# Nanobody recognition of a phytoplasma RNase III domain

A surface built largely from helices, with aliphatic and aromatic side chains lying among polar ones, poses a problem of fit: a binder must cover the nonpolar groups without crowding them or burying unpaired charges. Here that surface belonged to the RNase III domain of ribonuclease 3 from Onion yellows phytoplasma, and the binder was a nanobody.

Target sequence: IQTLFQTLNITPQNLTLYKQALTHSSYSNEQNPPQEDNERLEFLGDAIVGLLMADYLYSQSKEDEGIMTKKRAQAVCERSLTIYAHNIELQNYLLLGKGEKNKDFNAKSIIADTFEALFGAIYLDLG

Starting nanobody: ELQLVESGGGLVQAGGSLTVSCAASGRIYIVIDMAWSRQAPGKERELVAGIDLEGDTKYADTVKGRFTISRDNAKNTLYLQMNSLKPEDTAMYYCAAAWISIFRLRVEDWYWGQGTQVTVSG

Co-folded model of the target and the binder:
Amino acid sequence: IQTLFQTLNITPQNLTLYKQALTHSSYSNEQNPPQEDNERLEFLGDAIVGLLMADYLYSQSKEDEGIMTKKRAQAVCERSLTIYAHNIELQNYLLLGKGEKNKDFNAKSIIADTFEALFGAIYLDLG
Amino acid sequence: ELQLVESGGGLVQAGGSLTVSCAASGRIYIVIDMAWSRQAPGKERELVAGIDLEGDTKYADTVKGRFTISRDNAKNTLYLQMNSLKPEDTAMYYCAAAWISIFRLRVEDWYWGQGTQVTVSG
Repeated sequence: IQTLFQTLNITPQNLTLYKQALTHSSYSNEQNPPQEDNERLEFLGDAIVGLLMADYLYSQSKEDEGIMTKKRAQAVCERSLTIYAHNIELQNYLLLGKGEKNKDFNAKSIIADTFEALFGAIYLDLG
Repeated sequence: ELQLVESGGGLVQAGGSLTVSCAASGRIYIVIDMAWSRQAPGKERELVAGIDLEGDTKYADTVKGRFTISRDNAKNTLYLQMNSLKPEDTAMYYCAAAWISIFRLRVEDWYWGQGTQVTVSG
């Protein structure tokens, strides 16, 4: 996890937020007591990335609202988020439950959600 | 930090073809839009082609039908296929990107590479 912080060039102030961001529900459900998973951070992170994309799109041109809405949705889609997450090797830090570790087909949605959760954690910790 | 490295430039005869490429690297950025521009000696820099995250493209009228922009988002690599080259296409070709800084939580200004020279003779 320290390698991730070096890659992101951040000094975390609340390490718990980042551990939560990296925790999939499959892992948290196997813990006693159950650990908090990343789903609420993902919700927050989705809004943050959307805001940044909306800001960019507004500044680029005077396109119609409908066009900007479509472009914003495309920029934060699962496919795009998965690419960004792999570029920082985020998959190496995920906490997954036993059954989930053996499944390759769902890795895209999980890593994309983790990437958004990471934005949420950064916002709360440093924002 | 975002780095853009252009390559593939060179000397080509009029009517010929050339592909230039641009590799974007950096671990902490989301690259949104990418573009090629060019600058001939004594002239202003002009936009040649742009491409967004979804692959939607825009072209300058002077290159439409002859040039094709494309990108590989998994490799963060931008391409410009140039066909039916003319002497007036001689220029330094620059790669550019707009991007989001993850650790700053903000959209950064457009970043430009160092360029690759394309010279069309004949």

All structures and outcomes were computational predictions, untested by experiment. Each step made one or more replacements in the running best, initially the starting nanobody. Numbering is sequential along each chain and follows no antibody scheme; "position" always refers to the binder.

## I to V at position 102

This CDR3 isoleucine lay against target F115 and F119. With valine, the design ranked lower. No reliable pose emerged, so a loss of nonpolar packing could only be suspected.

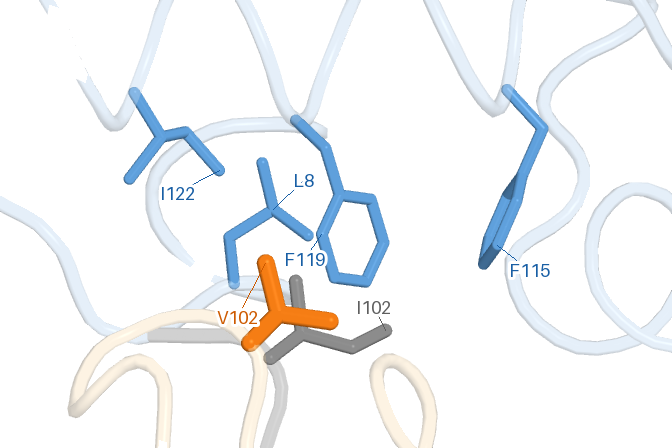
I to V at position 102, with the old side chain gray, the new one orange, and target L8, F115, F119 and I122 blue. In every panel, a dashed line is a polar contact in that particular model; the text counts only contacts that most of the models share.

## I to W at position 32

In CDR1, binder I32 touched target M53 and Y56. Tryptophan was predicted to be damaging. The binder could not be placed with confidence, perhaps because the indole needed too much room.

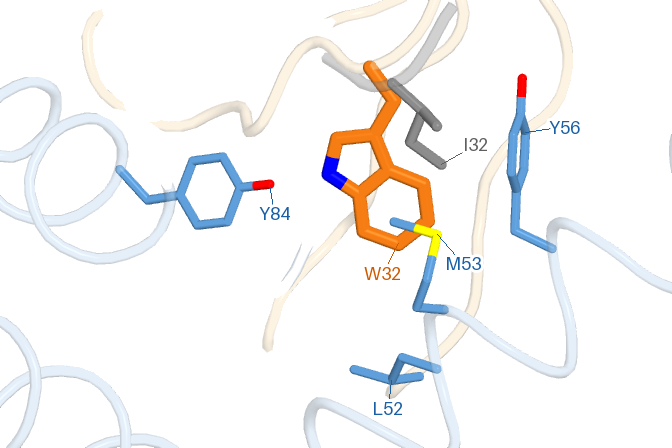
I to W at position 32, near target L52, M53, Y56 and Y84.

## I to G at position 28 and E to F at position 54

The CDR1 isoleucine rested on target T7 and L8, and the CDR2 glutamate on target Q74. The modelled interface improved greatly, and this variant became the running best.

Glycine only grazed target T7, L8 and I88, while phenylalanine kept the contact with Q74. Binder V107 gained target D55, and binder I32 lost target M53. Glycine may have freed the loop, and an aromatic ring is easier to bury than a carboxylate, but the step did not separate these effects.

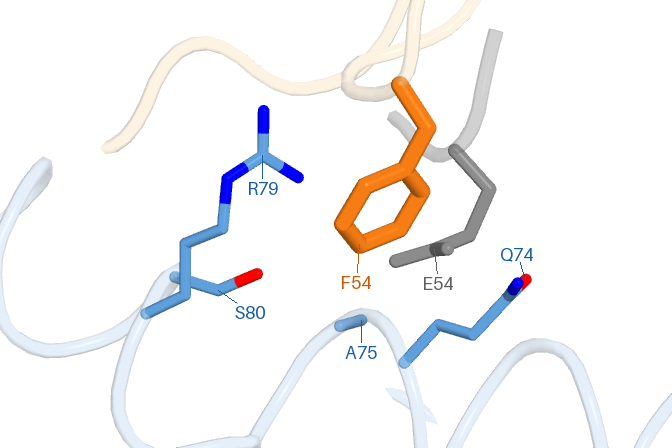
E to F at position 54, near target Q74, A75, R79 and S80.

## I to S at position 32

Binder I32 now leaned on target Y56 alone. The serine variant ranked far lower and gave no dependable pose. Taken with tryptophan, this suggested a need for a nonpolar side chain of moderate size.

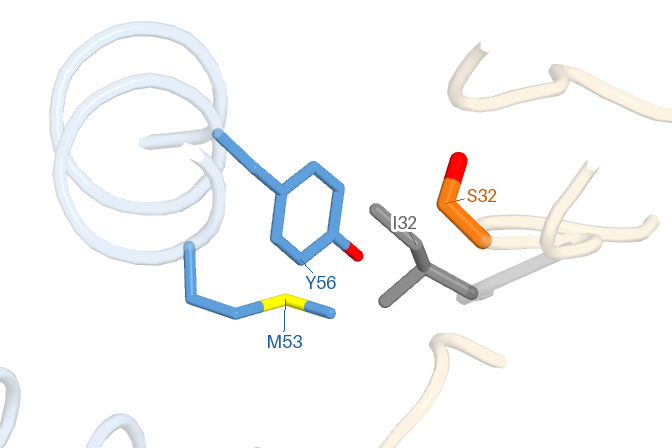
I to S at position 32, beside target M53 and Y56.

## G to Y at position 28

Binder G28 made only glancing contact with target T7, L8 and I88. With tyrosine, the modelled interface deteriorated. The ring lay against target T7, L8 and N9, so added contact apparently did not repay the loss of glycine's compactness or backbone freedom.

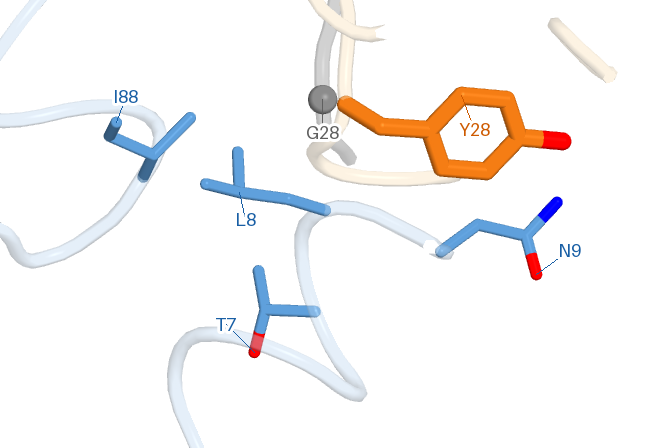
G to Y at position 28, near target T7, L8, N9 and I88.

## I to V at position 30

This CDR1 isoleucine met an aromatic cluster, target Y84, F115 and F119. Shortening it was predicted to be damaging. Valine retained only Y84, probably for lack of reach. Nearby CDR3 contacts rearranged, and binder R27 lost its salt bridge to target E89.

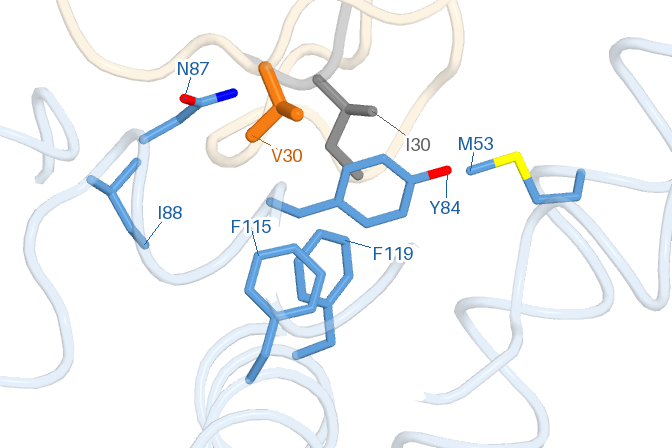
I to V at position 30, with target residues including Y84, F115 and F119.

## G to S at position 28

Serine replaced the glycine that skimmed target T7, L8 and I88. The design ranked lower. Serine touched target L8 and binder F103 gained target L126, so the contacts offered little explanation; even a small side chain may have constrained the loop.

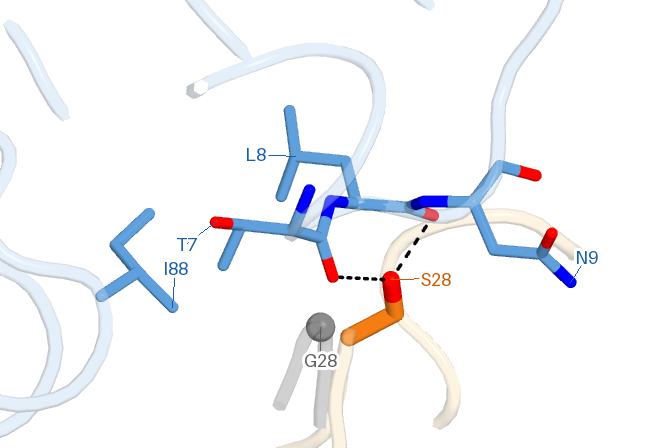
G to S at position 28, near target T7, L8, N9 and I88.

## F to R at position 103

In CDR3, binder F103 sat against target I10. Arginine was predicted to be advantageous and was carried forward.

It kept I10 and added target L126, plausibly because its methylene groups could pack while its charged tip stayed solvated. Binder I30 exchanged target F119 for N87 and I88, and binder F54 reached target I83, although binder R27 lost target T7 and the E89 salt bridge.

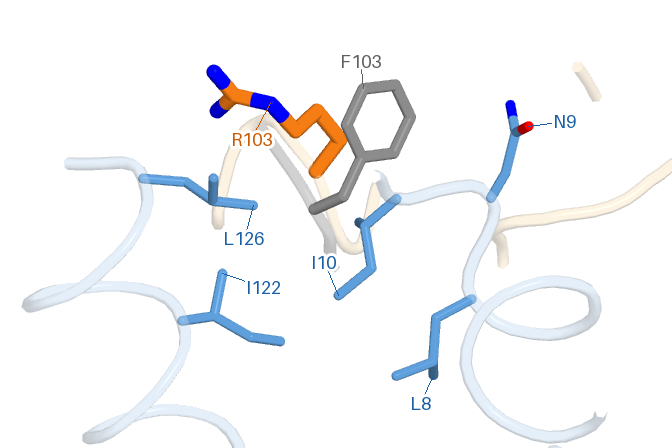
F to R at position 103, with target residues including N9, I10 and L126.

## A to L at position 98

Binder A98, near the start of CDR3, touched target Y56. The modelled interface improved with leucine, making this the running best.

The longer side chain spanned target Y56 and Q60, probably filling space that a methyl group left open. The pose shifted too: binder R27 recovered target T7 and the E89 salt bridge, binder I30 left target N87 and I88, and binder G28 lost a backbone hydrogen bond to target T7.

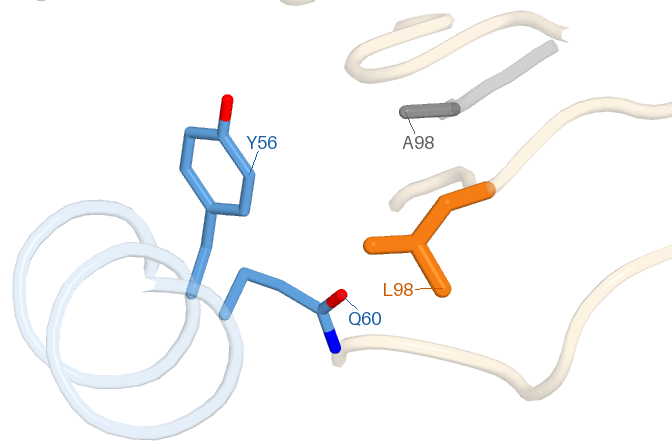
A to L at position 98, beside target Y56 and Q60.

## R to Y at position 103 and L to M at position 105

The arginine now contacted target N9 and I10, and the leucine target F119, I122 and Y123. Together the replacements ranked lower. Tyrosine held only I10, whereas methionine kept leucine's partners and added target I48. The cost could have come from restoring a ring at position 103, from ordering a flexible methionine, or from both.

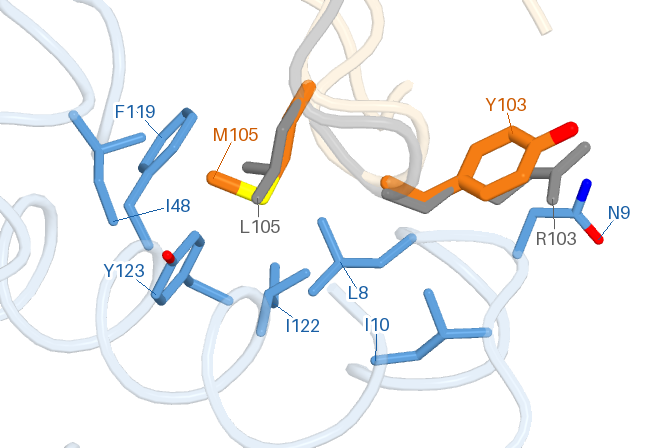
R to Y at position 103 and L to M at position 105, with target residues including I10, I48, F119 and Y123.

## I to M at position 100

Binder I100 in CDR3 lay on target L52 and M53. Methionine was predicted to be damaging. In a shifted pose it met target L52, Y84 and F119 but not M53, and binder R27 lost its salt bridge. The unbranched chain may have seated the loop less well.

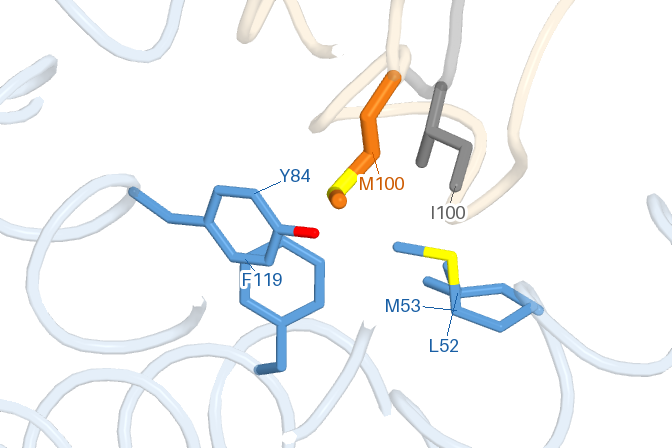
I to M at position 100, among target L52, M53, Y84 and F119.

## G to A at position 28 and I to L at position 30

The glycine brushed target T7, L8 and I88, while the isoleucine engaged target M53, Y84 and F115. The modelled interface deteriorated. Alanine touched L8, leucine kept only Y84 and F115, and binder I102 lost target F115. Either a stiffer loop or the altered branching might have been responsible.

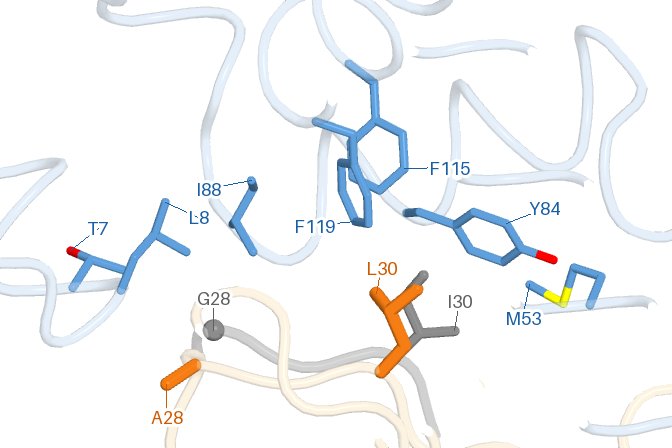
G to A at position 28 and I to L at position 30, with target residues including L8, M53, Y84 and F115.

## L to F at position 53

This CDR2 leucine bore on target M53 and Y56. Phenylalanine ranked lower. It contacted target Y84 instead, suggesting that the flat, bulkier ring did not fit where leucine had been.

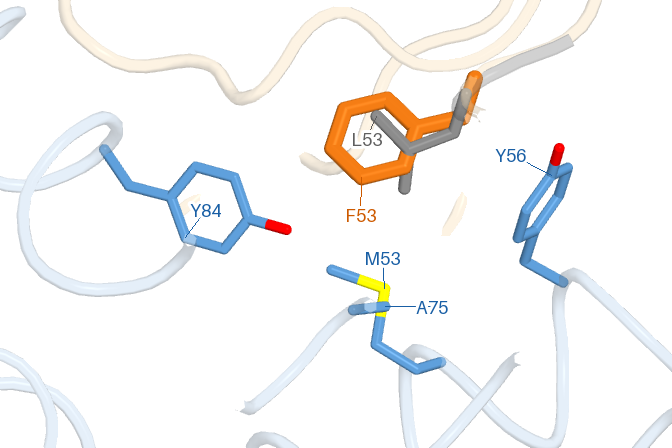
L to F at position 53, near target M53, Y56, A75 and Y84.

## I to V at position 102, in a changed background

In the running best, binder I102 reached target L8, F115 and F119. Valine was predicted to be severely damaging. It kept only L8, and the salt bridge from binder R27 also disappeared. Isoleucine's extra carbon seemed necessary to reach the aromatic rings.

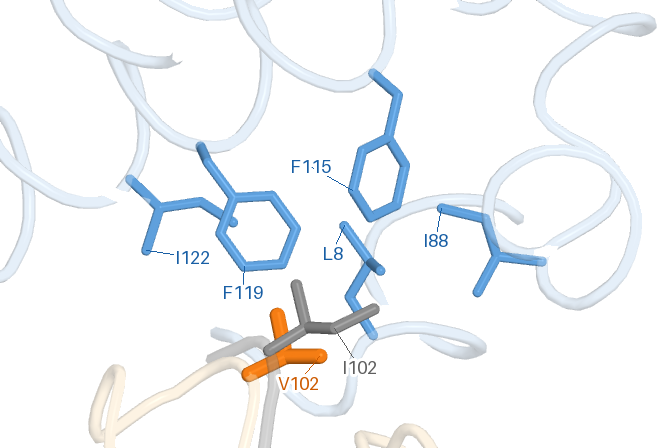
I to V at position 102, with target residues including L8, F115 and F119.

## I to L at position 100

The isoleucine against target L52 and M53 was exchanged for its isomer. The modelled interface deteriorated sharply. Leucine touched target L52 and F119, the pose moved, binder I30 lost target M53, and binder R27 lost its salt bridge. Alongside methionine, this pointed to a preference for isoleucine's β-branched shape.

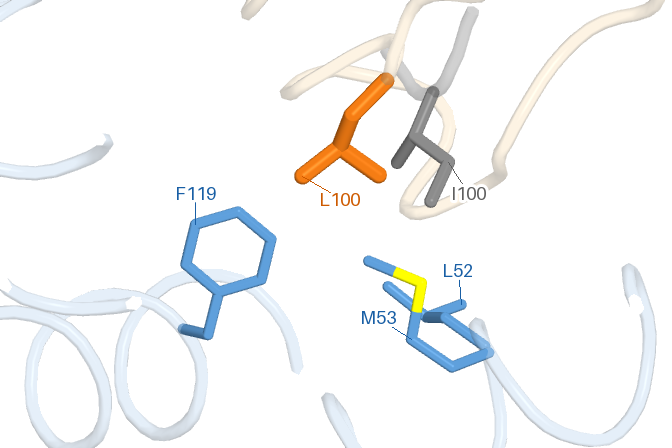
I to L at position 100, beside target L52, M53 and F119.

## F to Q at position 54 and D to L at position 56

The phenylalanine was by now surrounded by target Y56, L57, K71, Q74 and A75. The aspartate formed a salt bridge with target K71 but lay near the like charge of target E63. This variant ranked far lower.

In an altered pose, glutamine hydrogen-bonded to target Q74 and S80 and touched R79, while leucine found no lasting partner. Binder R27 again lost its salt bridge. The new hydrogen bonds apparently could not offset the lost packing and ion pairs, though neither replacement could be blamed alone.

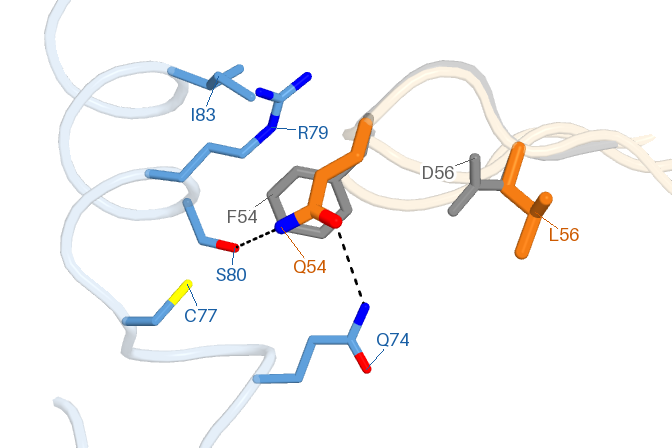
F to Q at position 54 and D to L at position 56, with the old binder laid onto the new pose and target residues including Q74, R79 and S80.

## G to L at position 28

Leucine took the place of the glycine at the fringe of target T7, L8 and I88. The replacement was predicted to be damaging. Leucine made no persistent target contact, although the backbone of binder N73 gained a hydrogen bond to target N87. As with tyrosine and serine, the loop seemed to fit better without a side chain here.

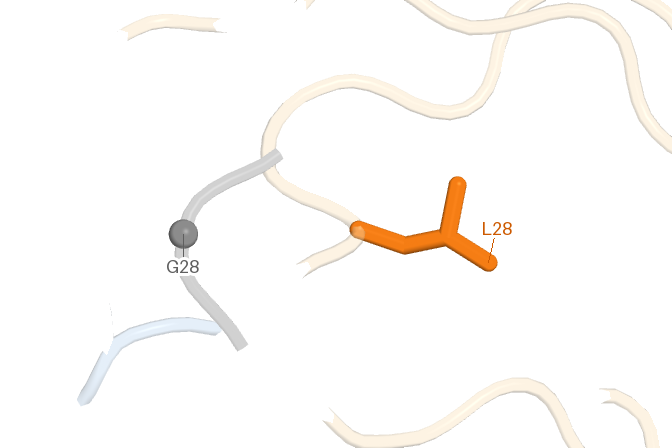
G to L at position 28, with the old binder laid onto the new pose and no target residue near enough to draw.

## The resulting design and the demands of the site

The best design overall carried I to G at position 28, E to F at position 54, A to L at position 98 and F to R at position 103. It ranked far higher than the start, and its interface was predicted with confidence.

Final nanobody: ELQLVESGGGLVQAGGSLTVSCAASGRGYIVIDMAWSRQAPGKERELVAGIDLFGDTKYADTVKGRFTISRDNAKNTLYLQMNSLKPEDTAMYYCAALWISIRRLRVEDWYWGQGTQVTVSG

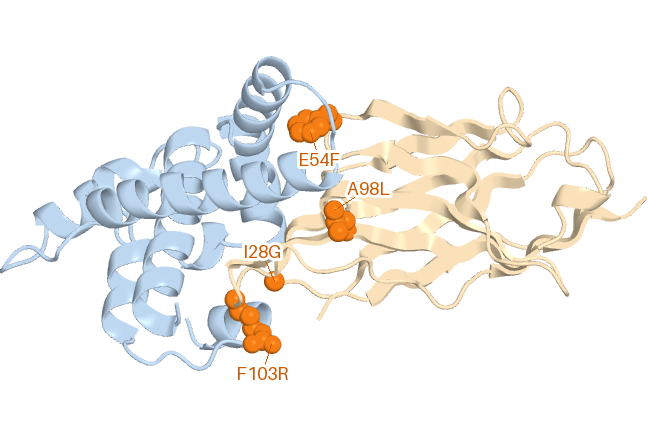
The final complex, with the target pale blue, the binder pale orange and side chains that differ from the start as orange spheres.

The predictions favored a closely fitted aliphatic core. Isoleucine was preferred at positions 30, 100 and 102, which together covered target L8, L52, M53, Y84, F115 and F119, with binder L105 extending the patch to target I122 and Y123. Target Y56 formed another focus, enclosed by binder I32, L53, F54, L98 and V107 and hydrogen-bonded by binder D33. Medium-sized aliphatic side chains suited positions 32, 53 and 98.

Around this core, the predictions favored glycine at position 28, arginine at position 103, and phenylalanine at position 54 together with aspartate at position 56. Salt bridges joined binder D52 and D56 to target K71, and binder R27 to target E89. The modelled results argued against adding a side chain at position 28, shortening or rebranching the core isoleucines, placing large rings at positions 32 or 53, or putting a small polar residue at position 32. On this surface, the shape of a side chain appeared to matter as much as its hydrophobicity.